Q: Which surface of the target does this binder cover? The target is an acyl-CoA thioesterase from Myxococcota, and the binder is a 69-residue miniprotein.
Target sequence: MGPPRRGAVSGSAEEGAMKSPGRSRLRETSIEHEVPFHDVDVTNRVWHGHYYKYLEMARSALFRACGLEDEQLIPRRFGLYVIETHCRYVFPLRYSERMRVSAWFRDVEHRLAIDYEVTNLTQGRRAARAHTLLATVDREGRMLLETPREIRERIATTS
Starting binder sequence: DLRARLERAAREHVERDLGELRERRGIEASYDPETRSVSLRALDPSRPIDFELLQTAAQAANQAERLAQ

The two are predicted to dock like this:
């Protein structure tokens, strides 16, 4: 593989290349949820579309933990819109089973890149992995090329 | 065999639904049965993917996965 930085030995004063390369979990936040009867199909498995509902619940919790709900994401300042999503279904969720949905920011510079992990807590198995990419738009509906500083700073600042 | 014909018909239905998302809504959508993955991307980033589009693509993928079983 690539010689530079790949074996980036345990970096020292640098941001530790081994822990820096692109996979930090910023502000990871989790929720737990029980699969309701109406979310399963005839095979007693959660219908794929409902996973996006679970992801959104975790994303809302993530935004709340970062102070991004209500006041600073008031519709008159910015809109956050999904422009890309990916979900890999690994193991089913069935009626009455409990899940954990974890969400975190992977990158916030130009888009809000959020990764997710859905765990079937009842079976002790990973149920799904996903990501969403959100674009920021201004009041005129124009897509911003970079995530506004106000949003980026709130994600970087714990309170 | 009846099963094979049903699977072919369902695959064609899924492919048509995904094609309509591309043409009518500007969404690139795909389902990869090997990785069991659904992907959606707005072809024009100024036209975001809303929840209804997510449900439509997920329904097509769910149907494809059920027929593969």
């Amino acid at each position: 593989m690539g010689p530079p930085r790949r074996g980036a030995v345990s970096g020292s004063a640098e941001e530790g290349a081994m822990k820096s390369p692109g996979r930090s979990r910023l502000r990871e936040t989790s929720i737990e949820h029980e699969v309701p009867f109406h979310d399963v199909d005839v095979t007693n498995r959660v219908w794929h579309g409902h996973y996006y509902k679970y992801l959104e619940m975790a994303r809302s919790a993530l935004f709340r933990a970062c102070g991004l709900e209500d006041e600073q994401l008031i519709p008159r300042r910015f809109g956050l819109y999904v422009i890309e999503t990916h979900c890999r279904y690994v193991f089913p969720l069935r009626y009455s089973e409990r899940m954990r949905v974890s969400a975190w920011f992977r990158d916030v510079e130009h888009r809000l890149a959020i990764d997710y992990e859905v765990t079937n807590l009842t079976q002790g198995r990973r149920a799904a992995r996903a990501h969403t990419l959100l674009a920021t738009v201004d009041r005129e509906g124009r897509m911003l090329l970079e995530t506004p500083r106000e949003i980026r700073e709130r994600i970087a600042t714990t309170s | 065999d009846l099963r094979a014909r049903l699977e072919r018909a369902a695959r064609e239905h899924v492919e048509r639904d995904l094609g309509e998302l591309r043409e009518r809504r500007g969404i690139e959508a795909s389902y990869d049965p090997e990785t069991r993955s659904v992907s959606l991307r707005a072809l024009d980033p100024s036209r975001p993917i809303d929840f209804e589009l997510l449900q439509t693509a997920a329904q097509a993928a769910n149907q494809a996965e059920r027929l593969a079983q």

A: It covers a strand of the target, Tyr81 to Tyr89, together with a neighbouring helix that presents His48, Gly49, Tyr52 and Glu56, and the nearby loop residue Trp47. The binder's second strand, residues 36 to 42, pairs with the target strand through backbone hydrogen bonds. Its second helix, roughly residues 51 to 65, lies over the target helix. The structures and the effects of every substitution come from computation on the modelled interface; nothing here was measured in an experiment.

Q: The first design is V38T+Q55Y. What do these do?

A: Together they are predicted to stabilize the complex, and both enter the template. In the binder's strand, Val38 pairs with target Cys87 through the backbone and touches Tyr89. Thr38 keeps both contacts and adds hydrogen bonds to target Tyr52 and Tyr89. In the helix, Gln55 lies against target Trp47 and Gly49; Tyr55 stays on Gly49 and reaches His50, with a hydrogen bond. Tyrosine's larger, aromatic surface may help, but the pair doesn't show which substitution matters.

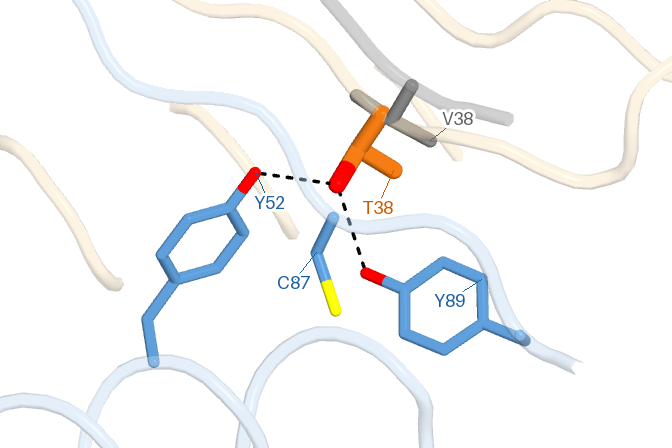
Close-up of V38T, old side chain gray and new one orange, with target residues Tyr52, Cys87 and Tyr89 in blue. Only one of the repeated predictions is pictured each time, with dashes for its possible hydrogen bonds; some don't hold up in repeat predictions, and the text doesn't count them.

Q: Next is P45L, in the loop after the binder's strand.

A: It is predicted to leave the stability of the complex essentially unchanged, so the template keeps Pro45. Proline touches target Met143; leucine touches Met143 and also Ile83. Both side chains are nonpolar, which probably explains why the exchange is tolerated, though the extra contact brings no visible gain.

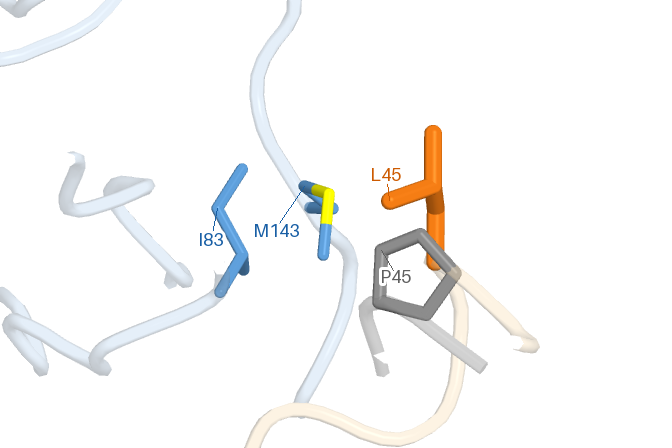
Close-up of P45L with target residues Ile83 and Met143.

Q: What about T38V+L54M, which puts valine back at position 38?

A: The pair is predicted to stabilize the complex further and is carried forward. Val38 gives up the hydrogen bonds to target Tyr52 and Tyr89 but keeps the backbone pairing with Cys87 and the contact with Tyr89. In the helix, Leu54 touches target Tyr52 and Thr85, and Met54 adds Val82. The longer methionine may be reaching further across the strand, yet the two effects are not separated. At least in this pairing, threonine's extra hydrogen bonds are not needed.

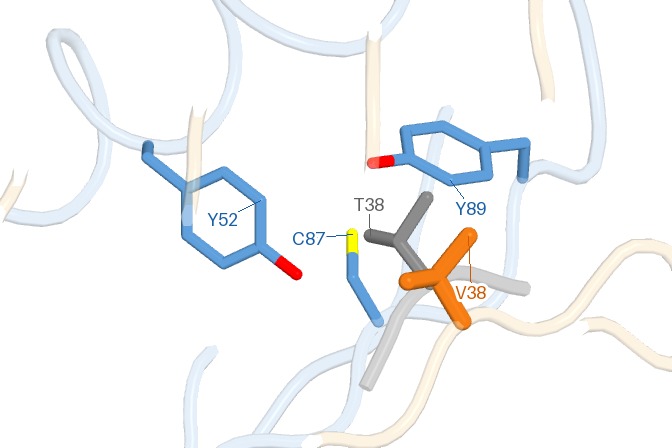
Close-up of T38V with target residues Tyr52, Cys87 and Tyr89.

Q: L18Y sits in the binder's first helix. Does it matter there?

A: It is predicted to stabilize the complex, and Tyr18 joins the template. Neither Leu18 nor Tyr18 has a steady contact with the target, so the interface contacts don't explain the gain. Any benefit would have to be indirect, and the model doesn't show how.

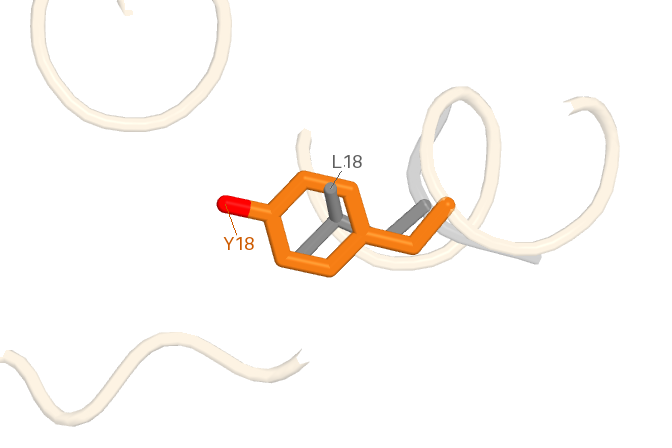
Close-up of L18Y, with no target residue near enough to be drawn.

Q: Then A42I+Y55M, one substitution in the strand and one in the helix?

A: This design is predicted to destabilize the complex severely, and the template stays as it was. Ala42 pairs with target Ile83 through the backbone and rests its small side chain against it, while Tyr55 lies on Gly49. With both replaced, the binder can no longer be placed reliably, so there are no new contacts to interpret. Isoleucine may be too bulky beside the target strand, but the pair alone can't settle which substitution is at fault.

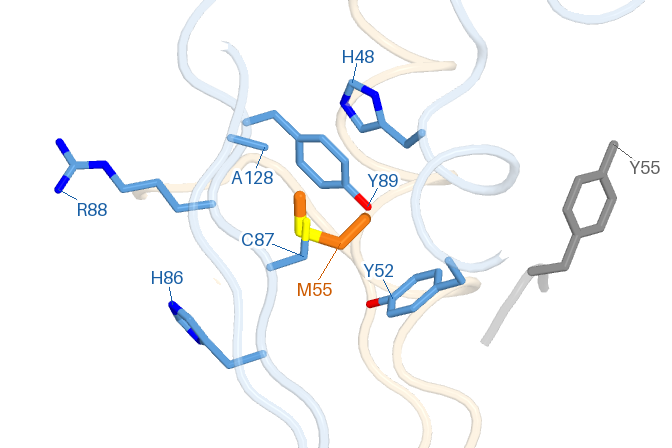
Close-up of Y55M, laid onto the earlier design's pose, with target residues His48, Tyr52, His86, Cys87, Arg88, Tyr89 and Ala128.

Q: How does S37D fare in the binder's strand?

A: It is predicted to stabilize the complex and becomes part of the template. Ser37 only touches target Arg88. Asp37 forms a salt bridge with that arginine and a hydrogen bond to His86. Some contacts nearby disappear, including the hydrogen bond from binder Ser39 to His86 and the one from the backbone of Thr35 to Arg88. The likely reason for the net gain is charge: an acid now faces a basic residue.

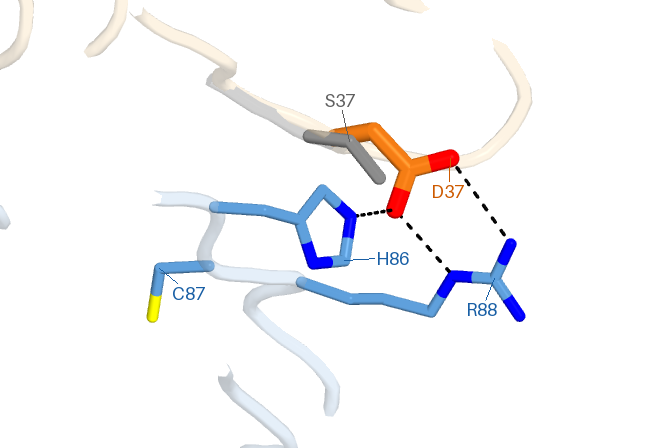
Close-up of S37D with target residues His86, Cys87 and Arg88.

Q: Y55P puts a proline into the binder's second helix. What follows?

A: A large predicted destabilization of the complex, so Tyr55 stays. In the template its ring lies against target Trp47 and Gly49. With Pro55 the model no longer gives a dependable interface. Proline usually disrupts a helix and also lacks the aromatic ring, so either loss could contribute.

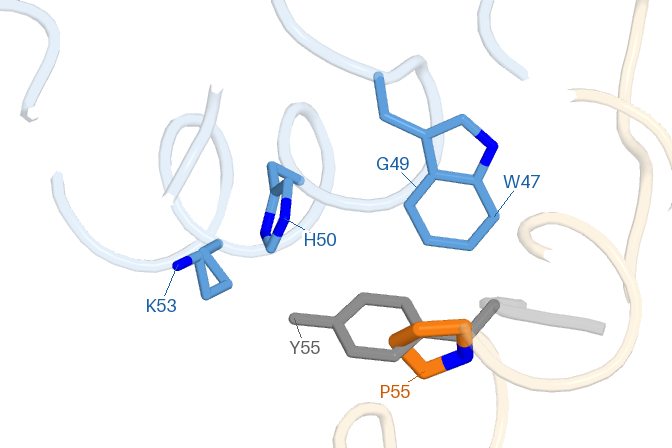
Close-up of Y55P with target residues Trp47, Gly49, His50 and Lys53.

Q: And F51N+Y55F, both on that helix?

A: The pair is predicted to destabilize the complex strongly and is not kept. Phe51 lies against target Tyr52 and Glu56; Asn51 keeps only Glu56, through a hydrogen bond. Phe55 still touches Trp47 and Gly49, as Tyr55 does. The visible loss is therefore at position 51, where a polar side chain replaces a greasy one. That is suggestive, but Y55F is not tested alone.

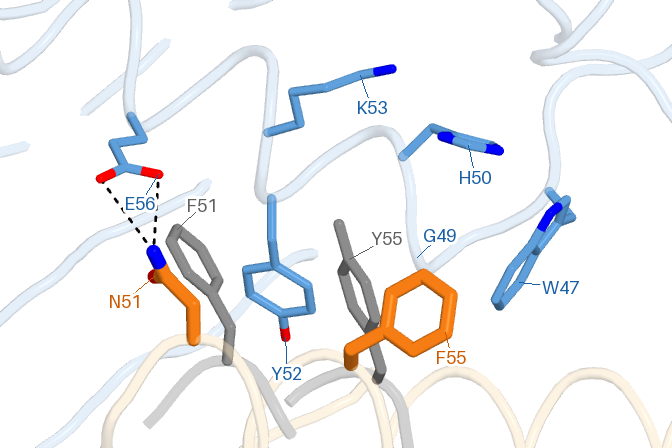
Close-up of Y55F and F51N with target residues Trp47, Gly49, His50, Tyr52, Lys53 and Glu56.

Q: A42P changes the strand alanine by itself. What is the prediction?

A: It is predicted to destabilize the complex severely, and Ala42 remains. The alanine's backbone pairs with target Ile83. Proline has no backbone N–H to offer and is bulkier, so it probably suits a paired strand poorly. The variant's interface can't be modelled with any certainty.

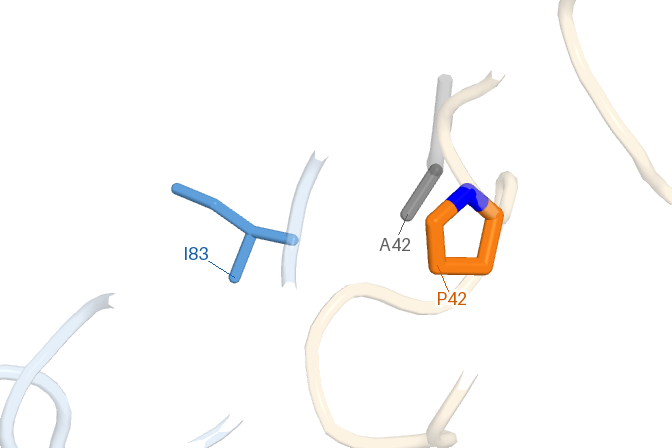
Close-up of A42P with target residue Ile83.

Q: D37Y+A61Q is next. How does it compare with the template?

A: Far less favorably: it is predicted to destabilize the complex by a wide margin, and the template is unchanged. Asp37 holds the salt bridge to target Arg88 and the hydrogen bond to His86, whereas Ala61, in the helix, only grazes His48. No reliable arrangement emerges for the variant. Removing the negative charge opposite Arg88 is a plausible cause, but A61Q could share the blame.

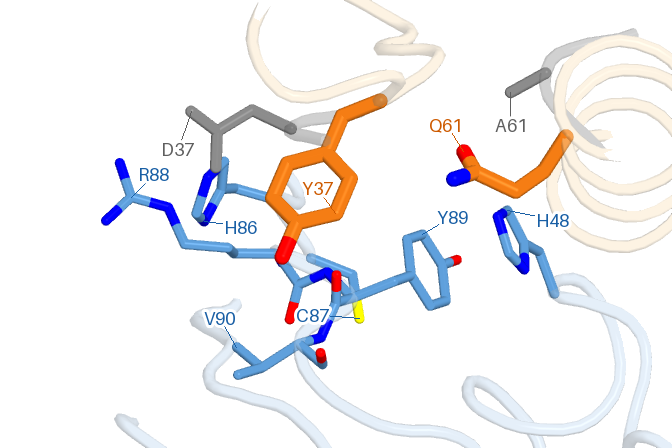
Close-up of D37Y and A61Q, laid onto the earlier design's pose, with target residues His48, His86, Cys87, Arg88, Tyr89 and Val90.

Q: Position 45 comes up again with P45E. Does a charge work there?

A: No, the substitution is predicted to destabilize the complex strongly, so Pro45 stays. Glu45 touches target Ile83 and Met143 and even gains a salt bridge with Arg111. Elsewhere, the side chain of binder Arg36 loses its hydrogen bond to the backbone of Tyr89. Placing a charge against nonpolar Ile83 and Met143 may be costly, but these contacts don't fully account for so large a drop.

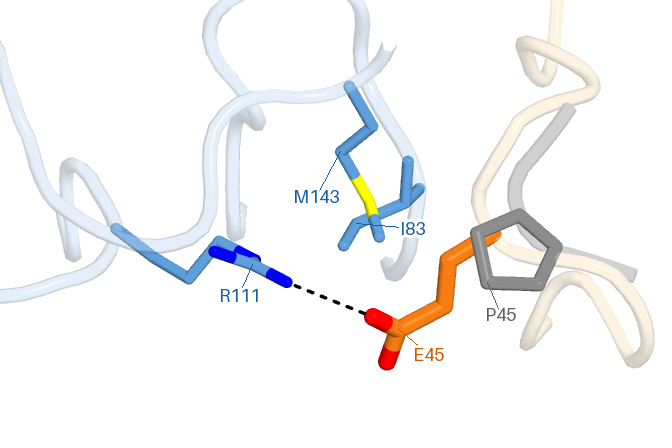
Close-up of P45E with target residues Ile83, Arg111 and Met143.

Q: What does L40M+N62Y do, with one substitution in the strand and one in the helix?

A: It is predicted to stabilize the complex, and both substitutions are carried forward. Met40 keeps the backbone pairing with target Thr85, while its side chain now lies on Tyr52 instead of Thr85. Asn62 touches Trp47 and His48 and hydrogen-bonds to His48. Tyr62 gives up that bond but still covers both residues, and it adds contact and a hydrogen bond with Asp41. The broader aromatic side chain may account for some of the gain, though the pair leaves the shares unknown.

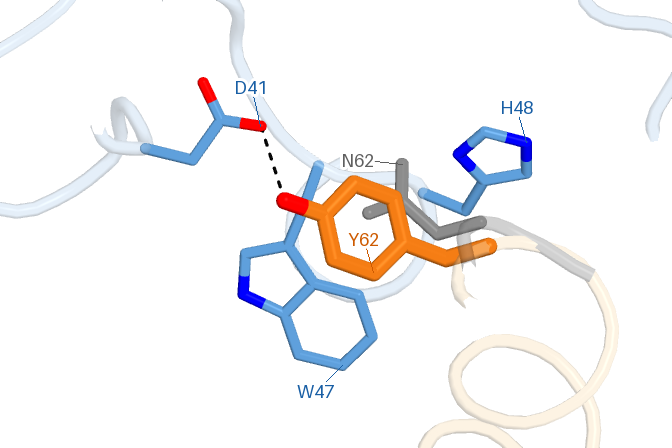
Close-up of N62Y with target residues Asp41, Trp47 and His48.

Q: F51L returns to position 51, this time alone.

A: It is predicted to be neutral for the stability of the complex, so the template keeps Phe51. Leu51 still rests on target Tyr52 but leaves Glu56. Meanwhile, binder Gln59 gains a hydrogen bond to Trp47. Leucine is also nonpolar, which probably preserves what counts against Tyr52.

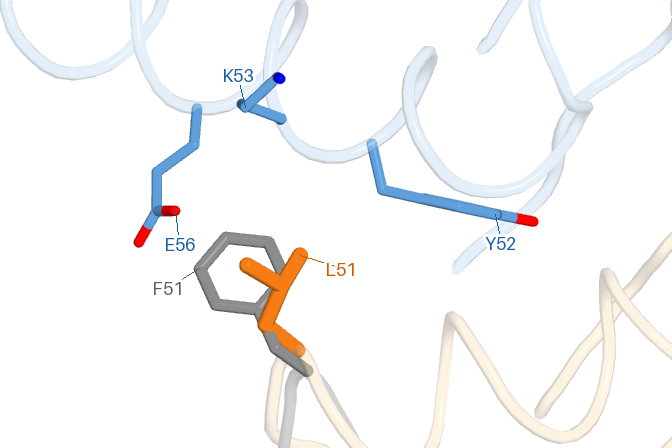
Close-up of F51L with target residues Tyr52, Lys53 and Glu56.

Q: Would A42V, a modest increase in size, be accepted in the strand?

A: It is predicted to destabilize the complex severely, and Ala42 is retained. Alanine's backbone pairing and close contact with target Ile83 can't be recovered with confidence in the variant. Since valine is common in strands, lack of room is the likelier problem.

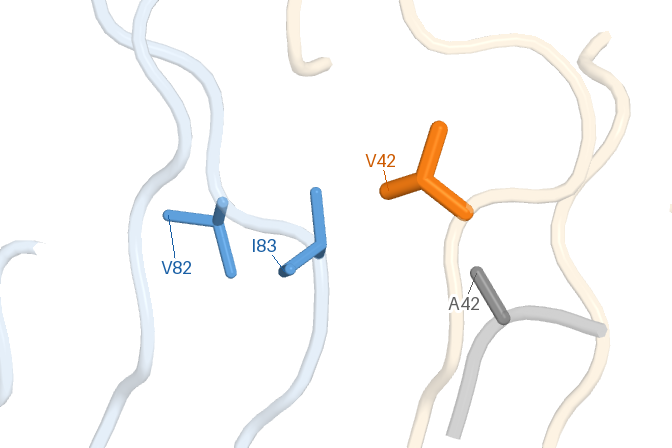
Close-up of A42V with target residues Val82 and Ile83.

Q: And R36Q+A58L?

A: This pair is predicted to destabilize the complex greatly, leaving the template as it was. Arg36, in the strand, pairs with target Tyr89 through the backbone, and its side chain both covers Tyr89 and hydrogen-bonds to that residue's backbone. Ala58, in the helix, sits on His48. The variant has no trustworthy interface. Glutamine is shorter and uncharged, and leucine is bulkier than alanine, so either could be responsible.

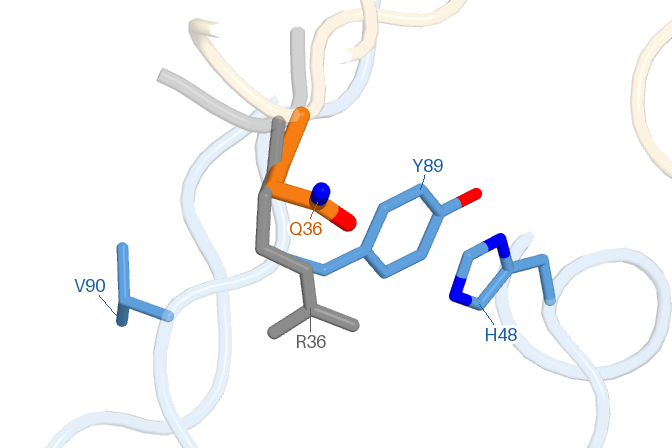
Close-up of R36Q with target residues His48, Tyr89 and Val90.

Q: What of A42L?

A: It is predicted to destabilize the complex severely, so alanine stays at 42. Again the contacts with target Ile83 can't be modelled dependably. The result fits a tight spot with little space for a larger side chain.

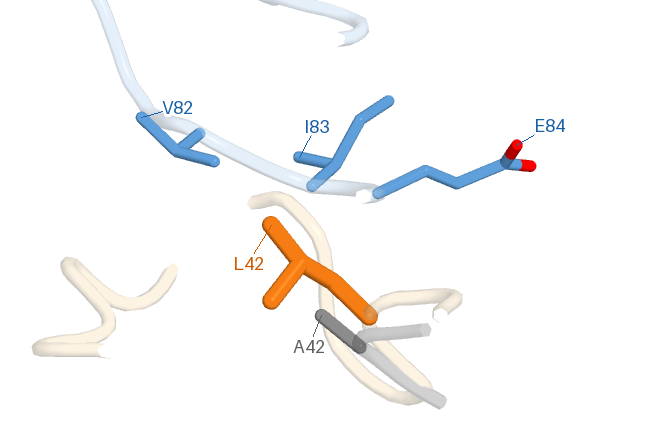
Close-up of A42L, laid onto the earlier design's pose, with target residues Val82, Ile83 and Glu84.

Q: Which design is the best overall, then?

A: It is the template that emerged from L40M+N62Y. Relative to the start it carries L18Y, S37D, L40M, L54M, Q55Y and N62Y, with Val38 back in place, and it is predicted to stabilize the complex by a large margin.
Best binder sequence: DLRARLERAAREHVERDYGELRERRGIEASYDPETRDVSMRALDPSRPIDFELMYTAAQAAYQAERLAQ

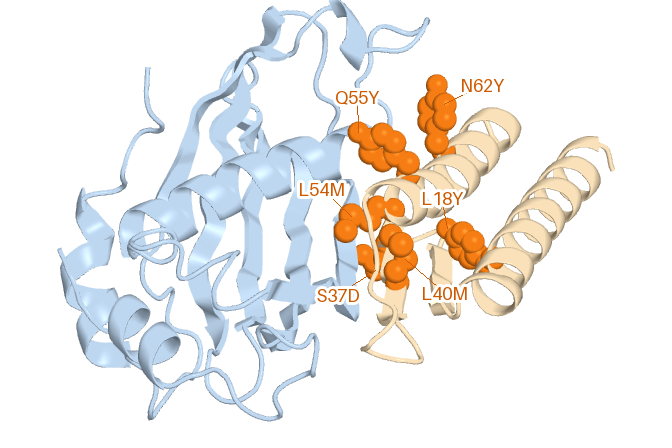
The whole complex, target pale blue and binder pale orange, with the side chains that differ from the start shown as orange spheres.

Q: So what does this target want from a binder?

A: The predictions favor a strand that pairs with target residues 83 to 89, and a helix that lays nonpolar and aromatic side chains over Trp47, His48 and Tyr52. At 42, keep alanine: valine, leucine and proline each fail alone, and isoleucine fails alongside Y55M. At 37, an acid suits Arg88 and His86. At 45, a nonpolar residue is favored, since proline and leucine are equivalent and glutamate is poor. At 51, phenylalanine or leucine serves equally well; asparagine is doubtful, having been tried only with Y55F.

Tyrosine at 55 and 62 and methionine at 40 and 54 belong to favorable pairs, so their separate worth is unproven. Proline at 55 is clearly to be avoided. Arg36 and Ala58 are best left alone until each is tested singly. Tyr18 is a reminder that a predicted gain can arise away from the interface, without a contact to explain it.